Nanobody variants against a bacterial cupin domain

Let us begin with a lysine. It sat in a loop of our target, a bacterial cupin domain-containing protein, and offered a binder a positive charge to pair with, a long hydrocarbon stem to lean on, and a backbone open to hydrogen bonding. Its partner was a nanobody of 125 residues. All the structures and binding effects here were computed, not measured, and they may be mistaken.

The target sequence was: MKTASLRNDLNYNEDKVAVTVMMETESSKEIRILFRKGQTMKEHKAGFPITVEIHEGAIEFGVKGEKMSLRTGDLISLEANVPHDLLAQEDSIVRLTLSKFDSVARVEKVIE

The starting nanobody was: DVQLVESGGGLVQPGGSLRLSCAASGFTFSDSAMGWFRQAPGKEREFIGAINLLIALIYYADSEQGRFTISRDNSKNTLYLQMNSLRPEDTAVYYCAKGVNTNLLMEDVSDVDYWGQGTLVTVSS

Co-folded model of the target and the binder:
Amino acid sequence: MKTASLRNDLNYNEDKVAVTVMMETESSKEIRILFRKGQTMKEHKAGFPITVEIHEGAIEFGVKGEKMSLRTGDLISLEANVPHDLLAQEDSIVRLTLSKFDSVARVEKVIE
Amino acid sequence: DVQLVESGGGLVQPGGSLRLSCAASGFTFSDSAMGWFRQAPGKEREFIGAINLLIALIYYADSEQGRFTISRDNSKNTLYLQMNSLRPEDTAVYYCAKGVNTNLLMEDVSDVDYWGQGTLVTVSS
Repeated sequence: MKTASLRNDLNYNEDKVAVTVMMETESSKEIRILFRKGQTMKEHKAGFPITVEIHEGAIEFGVKGEKMSLRTGDLISLEANVPHDLLAQEDSIVRLTLSKFDSVARVEKVIE
Repeated sequence: DVQLVESGGGLVQPGGSLRLSCAASGFTFSDSAMGWFRQAPGKEREFIGAINLLIALIYYADSEQGRFTISRDNSKNTLYLQMNSLRPEDTAVYYCAKGVNTNLLMEDVSDVDYWGQGTLVTVSS
């Protein structure tokens, strides 16, 4: 089908985070965000429900009024349009998964 | 040819609302990074906010206090800026912008590839 690696071609940008669409399927879009220690993504929101995985590193994750430390292997899920921010406490690889549509048809196809 | 045509500017009273439009052509709108900037008289062009349509993210400059909302209509290739609770300090020429690189988030003028002609917003009694 489709494959990608979060760990290939780690082209960090020294001035700001580097964002790459790793792959897109009918049900999701997979995005890699590379942070150098100290880089931020200021408060923003996504137009789809998202899951954020800290693939490697450490992120201070802010969701309106709360801060939490997320490290390698940690996940957080947000509904669409929920404001959030990120601050890298270490060089980090962050996976962002955008959820697109109804997954019922996908489940039926996979069972085959 | 990339073209960005702003409209919707004009005179509005303090506390009022205004919606700006940016009609875009000459590129794939749904895969672009786009945003809004403004320039008050005698000042440098200031980032307001952006939408990265490729990765579906919307964000605003730190100086914005939640009064402005960016949206779009993909069927019309149009970007919008909804401005509420307008103040005299918001008087400026407002520019639609298309970004150079969708892999880096638009945050200042160096991230912009193409500009619209601008639309004047005057907030005055």

Residues are numbered sequentially along each chain, not by an antibody scheme. Our lysine was the target's Lys16, and the binder's CDR3 loop gathered around it. Glu107 and Asp111 formed salt bridges with it, Leu104 rested against it and target Asn13, and Leu105 made a backbone hydrogen bond to it while touching target Val19 and Met41. The binder's Asn103 paired backbone to backbone with that same Val19.

In the binder's CDR2, Leu54 met target Val21 and Lys29, while Ile55 lay on target Val19 and Ile31. Ala56 and Ile58 bonded through their backbones to target Gly47 and Lys45, respectively, with Ala56 also touching target Phe48. Leu57 and Tyr59 both leaned on target His44, and the framework's Asp62 paired with target Lys42. Each candidate was compared with the parent sequence, meaning the best design up to that point.

1. We start with tryptophan in place of Ile58. All told, this variant was predicted to bind the target more weakly. The backbone hydrogen bond to target Lys45 survived, and the indole ring added packing against target Lys45 and Gly47. Those contacts did not explain the decline, and the starting design remained the parent sequence.

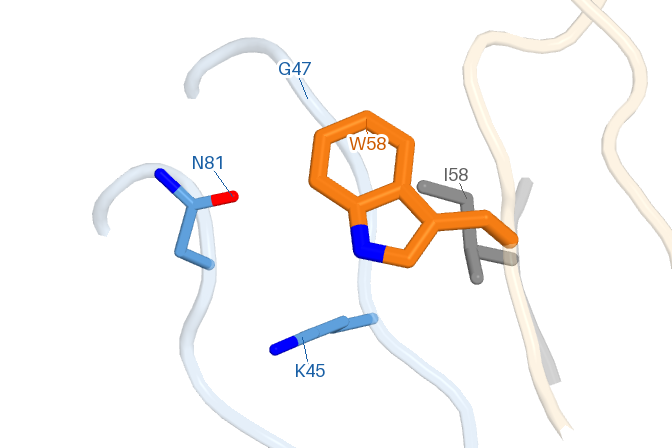
Tryptophan (orange, the new side chain) in place of Ile58 (gray, the old one), with target Lys45, Gly47 and Asn81 in blue. Each close-up shows one of several predicted models, with close polar atoms joined by dashes; only those that persist from model to model count as bonds in the text.

2. For aspartate in place of Ala56, the summary was a predicted improvement. Like alanine, aspartate touched target Phe48 and paired with the backbone of target Gly47, but it also made a further hydrogen bond to that backbone. A methyl group cannot do this, so the added bond plausibly steadied CDR2. Asp56 was carried forward.

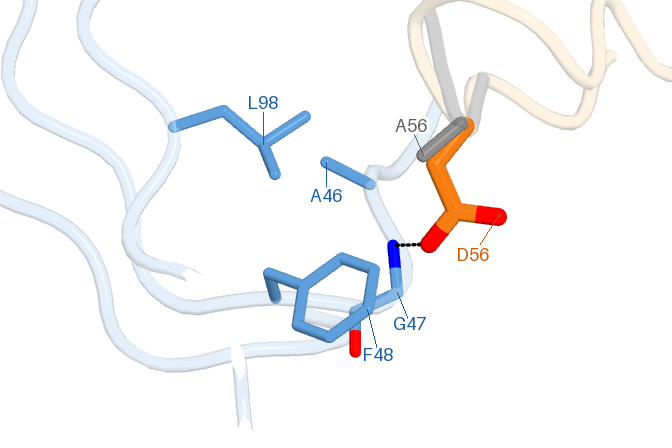
Aspartate in place of Ala56, beside target Ala46, Gly47, Phe48 and Leu98.

3. For the binder carrying threonine in place of Ile55, the modelled association was strongly disfavored relative to the parent sequence. Threonine still reached target Val19 and Ile31, but its neighbors were disturbed. Binder Asp56 traded its bonds to target Gly47 for a salt bridge with target Lys29, and binder Leu57 left target His44. A smaller, more polar side chain probably seated the loop less well on this hydrophobic patch.

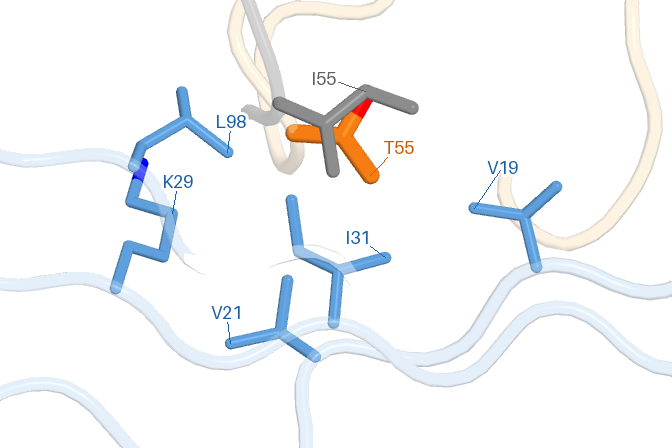
Threonine in place of Ile55, with target Val19, Val21, Lys29 and Ile31.

4. This candidate had glycine in place of Asp56 and threonine in place of Leu57. Basically, the pair pushed predicted binding far downward. The old residues had engaged target Gly47, Phe48, His44 and Ala46, whereas the variant could not be placed reliably on the target. Added flexibility and lost hydrophobic surface were both possible causes, and their shares could not be separated.

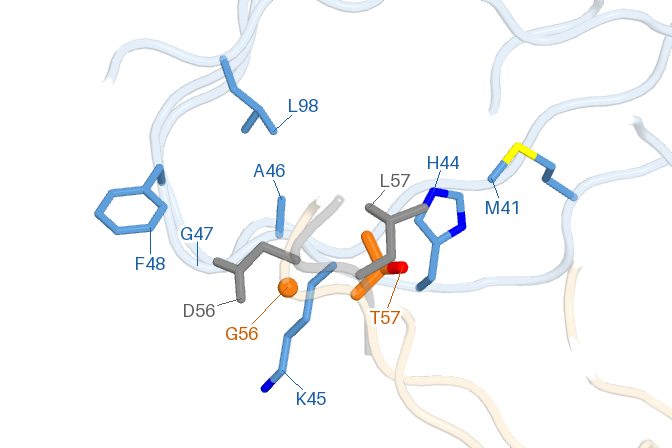
Glycine in place of Asp56 and threonine in place of Leu57, along the target stretch from His44 to Phe48.

5. The computed result for aspartate in place of Leu57 was much weaker binding. Leucine had nestled against target His44 and Ala46, and with aspartate no trustworthy arrangement emerged. Removing a carboxylate from water is costly, which may be why it substituted so poorly for a nonpolar side chain here.

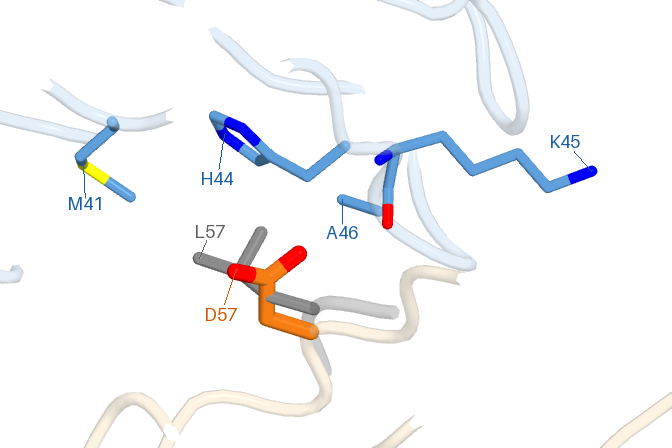
Aspartate in place of Leu57, near target Met41, His44, Lys45 and Ala46.

6. Engineered into the parent sequence, phenylalanine in place of Thr102 was predicted to loosen binding greatly. Both residues only grazed target Val19, but in the variant, binder Leu104 lost its contact with target Asn13. The bulky ring may have altered the shape of CDR3, although so small a contact change hardly accounted for so large an effect.

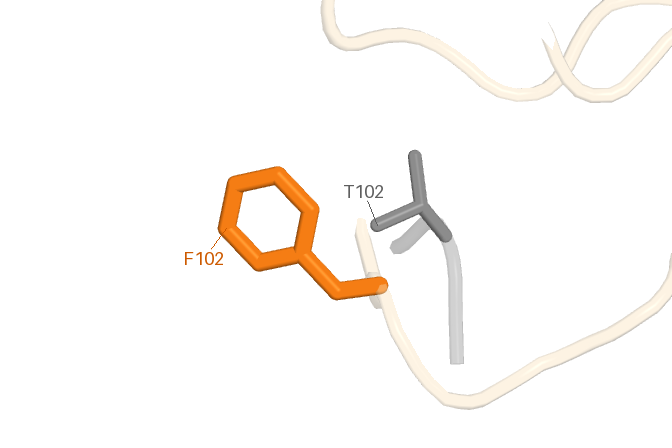
Phenylalanine in place of Thr102, with no target residue near enough to be drawn.

7. Next came arginine in place of Tyr59 together with arginine in place of Leu105. All told, this variant was expected to bind far more weakly. Tyrosine had covered target His44, and leucine had touched target Met41 while bonding to target Lys16. The new complex was too uncertain to read. Long, charged side chains may have suited these packing sites poorly, but neither mutation could be blamed individually.

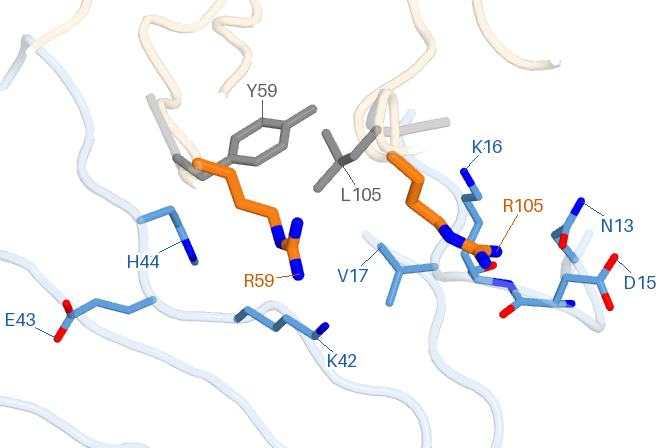
Arginine in place of both Tyr59 and Leu105, laid onto the earlier design's pose, with target Lys16, Lys42, Glu43 and His44.

8. With tyrosine in place of Asp111, the prediction amounted to a major setback. Aspartate had formed a salt bridge with our lysine, target Lys16, and the variant found no dependable position on the target. A neutral phenol cannot replace that charge pairing, and binder Glu107 was apparently not enough to compensate.

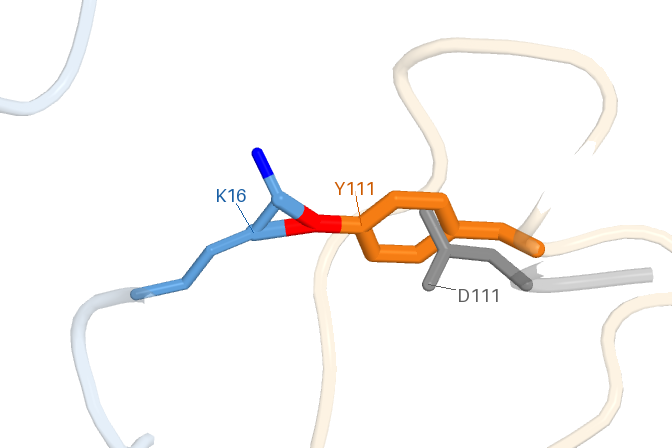
Tyrosine in place of Asp111, next to target Lys16.

9. For the binder carrying glutamine in place of Ile55 and tryptophan in place of Leu104, predicted association was heavily disfavored. Isoleucine had lain on target Val19 and Ile31, and leucine on target Asn13 and Lys16, but the new contacts could not be assigned with confidence. Polarity in CDR2, bulk in CDR3, or both could have been responsible.

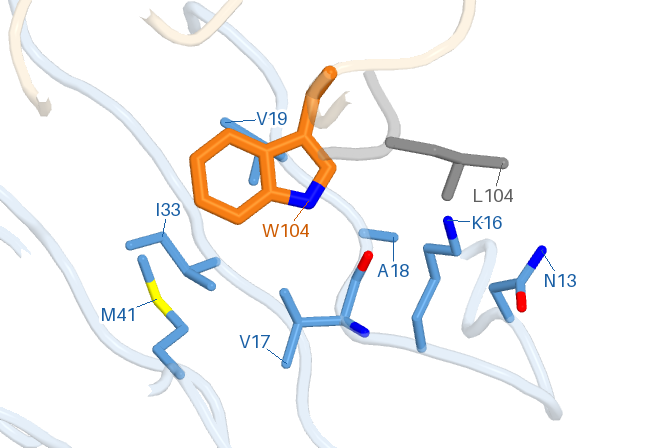
Tryptophan in place of Leu104, laid onto the earlier design's pose, among target Asn13, Lys16, Ala18 and Val19.

10. Here we had phenylalanine in place of Asp56 and arginine in place of Ile58. In essence, they drove computed binding sharply down. The parent sequence had hydrogen bonds from these positions to target Gly47 and Lys45, while the variant gave no credible geometry. Phenylalanine lacks a hydrogen-bonding side chain, and arginine might have been repelled by target Lys45, but both ideas remained conjecture.

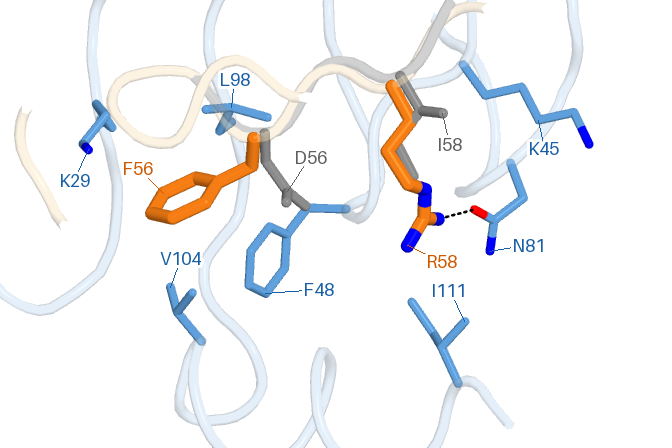
Phenylalanine in place of Asp56 and arginine in place of Ile58, with target Lys29, Lys45, Phe48 and Asn81.

11. Tryptophan in place of Ile58 returned, now alongside Asp56, and the computed result was tighter binding. Tryptophan kept isoleucine's backbone bond to target Lys45 and spread across target Lys45, Ala46, Gly47 and Asn81. In the first candidate, the same mutation had fared worse and had missed Ala46 and Asn81. Perhaps Asp56 held the loop where the ring could settle more fully. The parent sequence now carried Asp56 and Trp58.

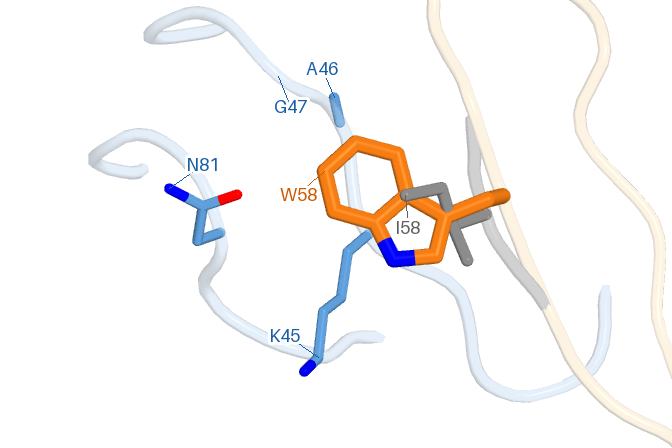
Tryptophan in place of Ile58, with target Lys45, Ala46, Gly47 and Asn81.

12. Built into this parent sequence, aspartate in place of Leu105 loosened modelled binding severely. Leucine had engaged target Lys16 and Met41, but aspartate made no lasting contact, and the nanobody shifted. Binder Asn103 lost its backbone bond to target Val19, and binder Leu104 moved from target Asn13 and Lys16 onto Met41. A new salt bridge from binder Glu107 to target Lys42 did not make up the loss. Leu105 appeared to anchor the loop.

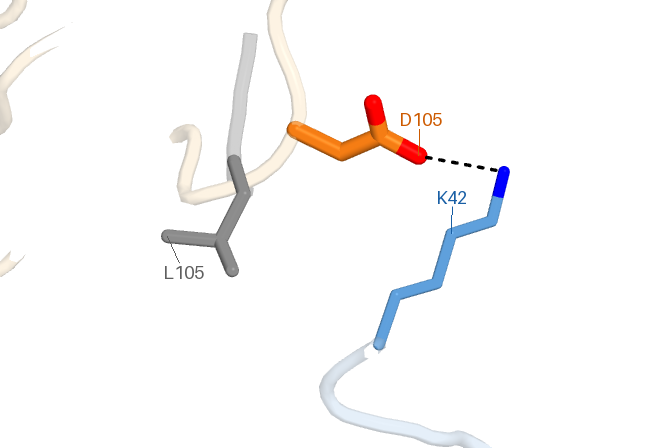
Aspartate in place of Leu105, with the old binder laid onto the new pose near target Lys42.

13. For the binder carrying tryptophan in place of Asn103, association was computed to be far less favorable than for the parent sequence. The backbone bond to target Val19 persisted, and the ring added packing on that valine. The contacts offered no explanation for the drop.

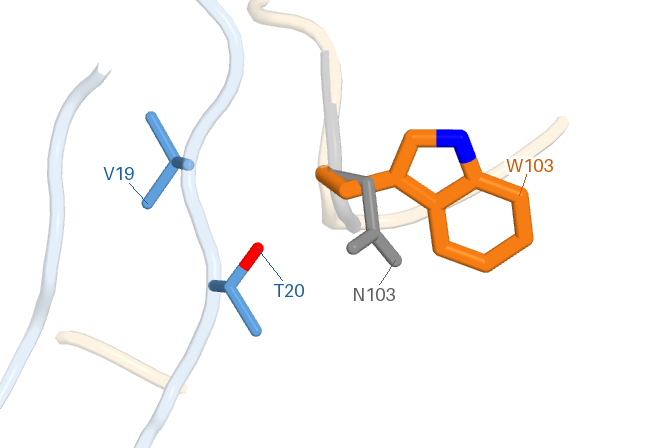
Tryptophan in place of Asn103, beside target Val19 and Thr20.

14. Put simply, arginine in place of Ile55 sent predicted binding steeply downward. Where isoleucine had covered target Val19 and Ile31, no convincing placement was found for the variant. Together with the threonine result, this suggested that the patch preferred a hydrocarbon to a polar or charged group.

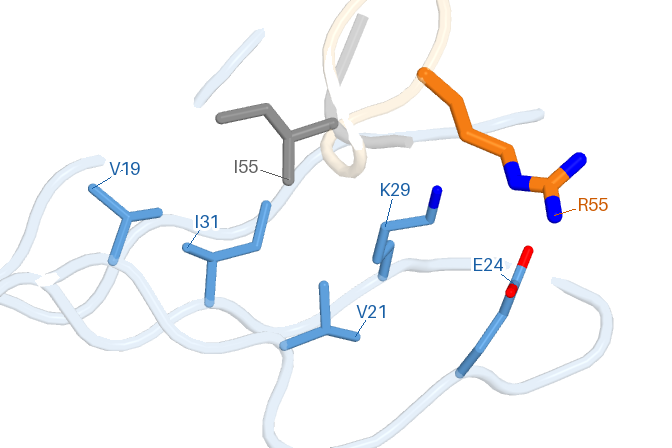
Arginine in place of Ile55, with target Val19, Val21, Glu24, Lys29 and Ile31.

15. The calculation for isoleucine in place of Leu105 gave much weaker binding. The backbone bond to target Lys16 remained, but the packing on target Met41 vanished and the nanobody moved. Binder Asn103 again lost its bond to target Val19, and binder Leu104 came away from target Asn13 and Lys16. Isoleucine is leucine's isomer, branched closer to the backbone, so the site seemed to demand a particular shape as well as hydrophobicity.

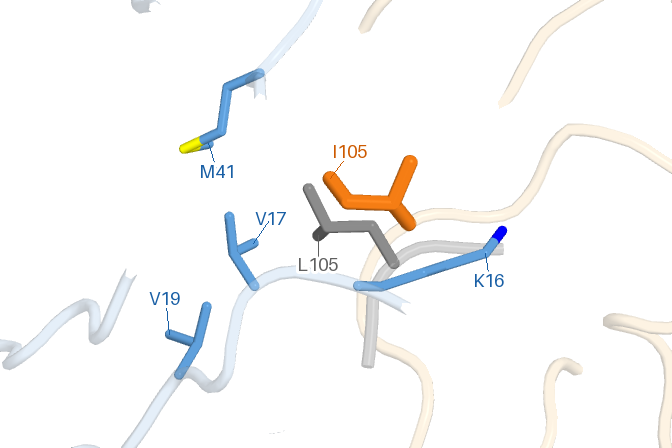
Isoleucine in place of Leu105, among target Lys16, Val17, Val19 and Met41.

16. Introduced into the parent sequence, leucine in place of Asn103 was expected to loosen binding. Like tryptophan, it kept the backbone bond to target Val19 and added packing there, though its penalty was smaller. Asparagine may have supported the loop's conformation, but the contacts did not settle the matter.

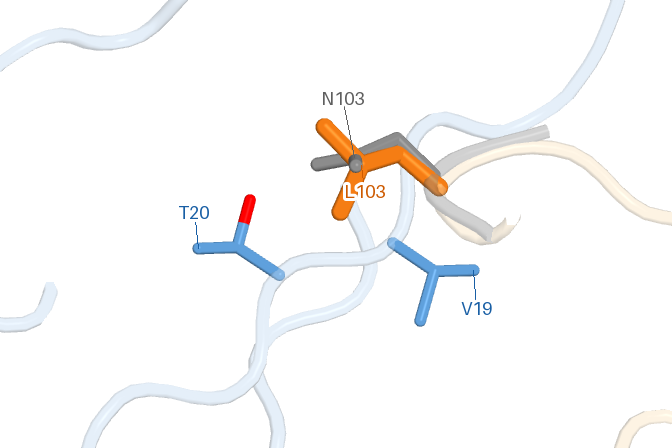
Leucine in place of Asn103, beside target Val19 and Thr20.

17. This candidate combined histidine in place of Asp56 with valine in place of Thr102. All told, it was predicted to bind more strongly. Histidine gave up aspartate's extra bond to target Gly47 but kept the backbone pairing and the contact with target Phe48. It also hydrogen-bonded to target Lys29 and pressed against both that lysine and target Leu98. Valine, like threonine, only brushed target Val19, while binder Leu104 gained contact with target Ala18. Neither mutation was tested alone, so the credit belonged to the pair, and both were carried forward.

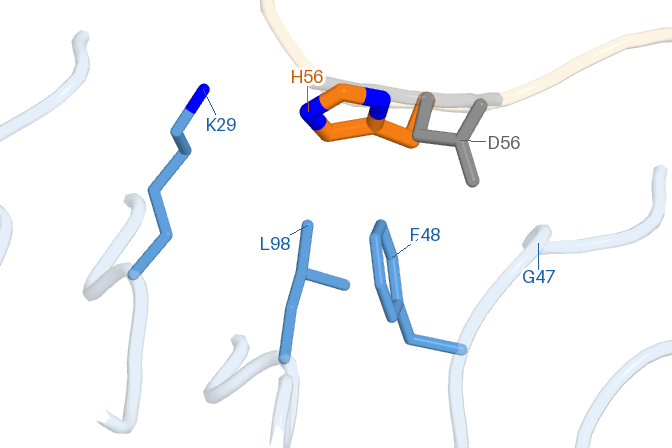
Histidine in place of Asp56, with target Lys29, Gly47, Phe48 and Leu98.

18. For phenylalanine in place of His56, the summary was a predicted setback. The backbone bond to target Gly47 and the packing on target Phe48 stayed. The contacts with target Lys29 and Leu98 went, as did that between binder Leu104 and target Ala18. An aromatic ring alone seemed insufficient, probably because it lacked histidine's hydrogen-bonding nitrogens. His56 was kept.

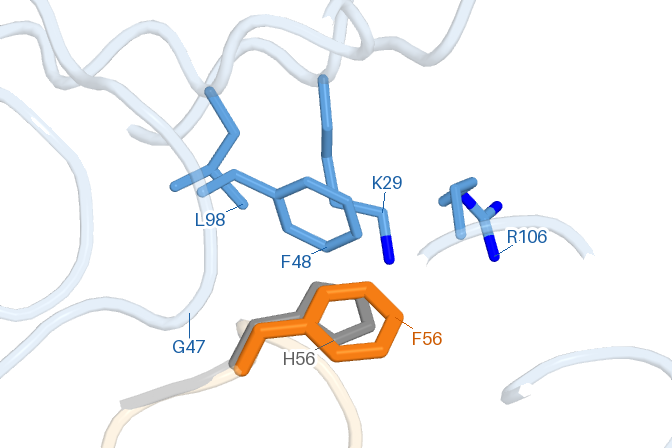
Phenylalanine in place of His56, with target Lys29, Gly47, Phe48 and Leu98.

The best of the series was therefore candidate 17, with histidine in place of Ala56, tryptophan in place of Ile58 and valine in place of Thr102. It was predicted to bind far better than the start, and its interface was modelled with confidence.

Its sequence was: DVQLVESGGGLVQPGGSLRLSCAASGFTFSDSAMGWFRQAPGKEREFIGAINLLIHLWYYADSEQGRFTISRDNSKNTLYLQMNSLRPEDTAVYYCAKGVNVNLLMEDVSDVDYWGQGTLVTVSS

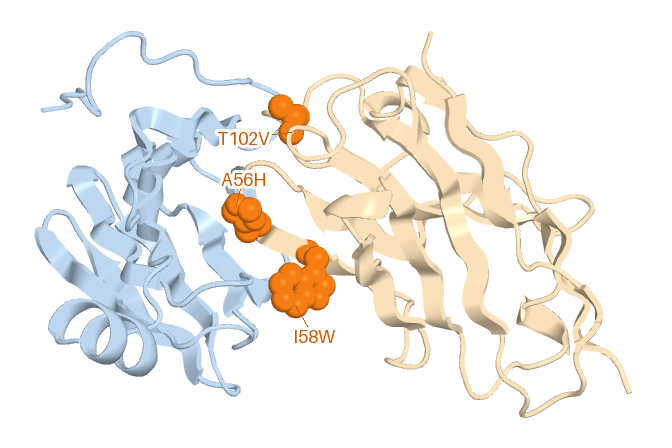
The whole final complex, with the target pale blue, the binder pale orange and the side chains that differ from the start as orange spheres.

So what did this target want? In the binder's CDR2, the predictions favored nonpolar side chains, with Ile55 on target Val19 and Ile31, and Leu57 on target His44 and Ala46. Between them, they favored a residue at 56 that could both pack and hydrogen-bond, as histidine did with target Lys29. Tryptophan at 58 helped alongside Asp56 and stayed alongside His56, but hurt alongside Ala56. Backbone pairing with target Lys45 and Gly47 ran beneath these side chains.

In CDR3, the predictions favored Asn103 against the backbone of target Val19, leucine specifically at 105 against target Met41, and a small residue at 102. They argued against polar or charged replacements at 55, 57 and 105, a bulky ring at 102, and hydrophobic replacements at 103, even when these added contact. And they favored keeping our opening lysine, target Lys16, surrounded, with the binder's Leu104 lying against it and Asp111 joining Glu107 to meet its charge.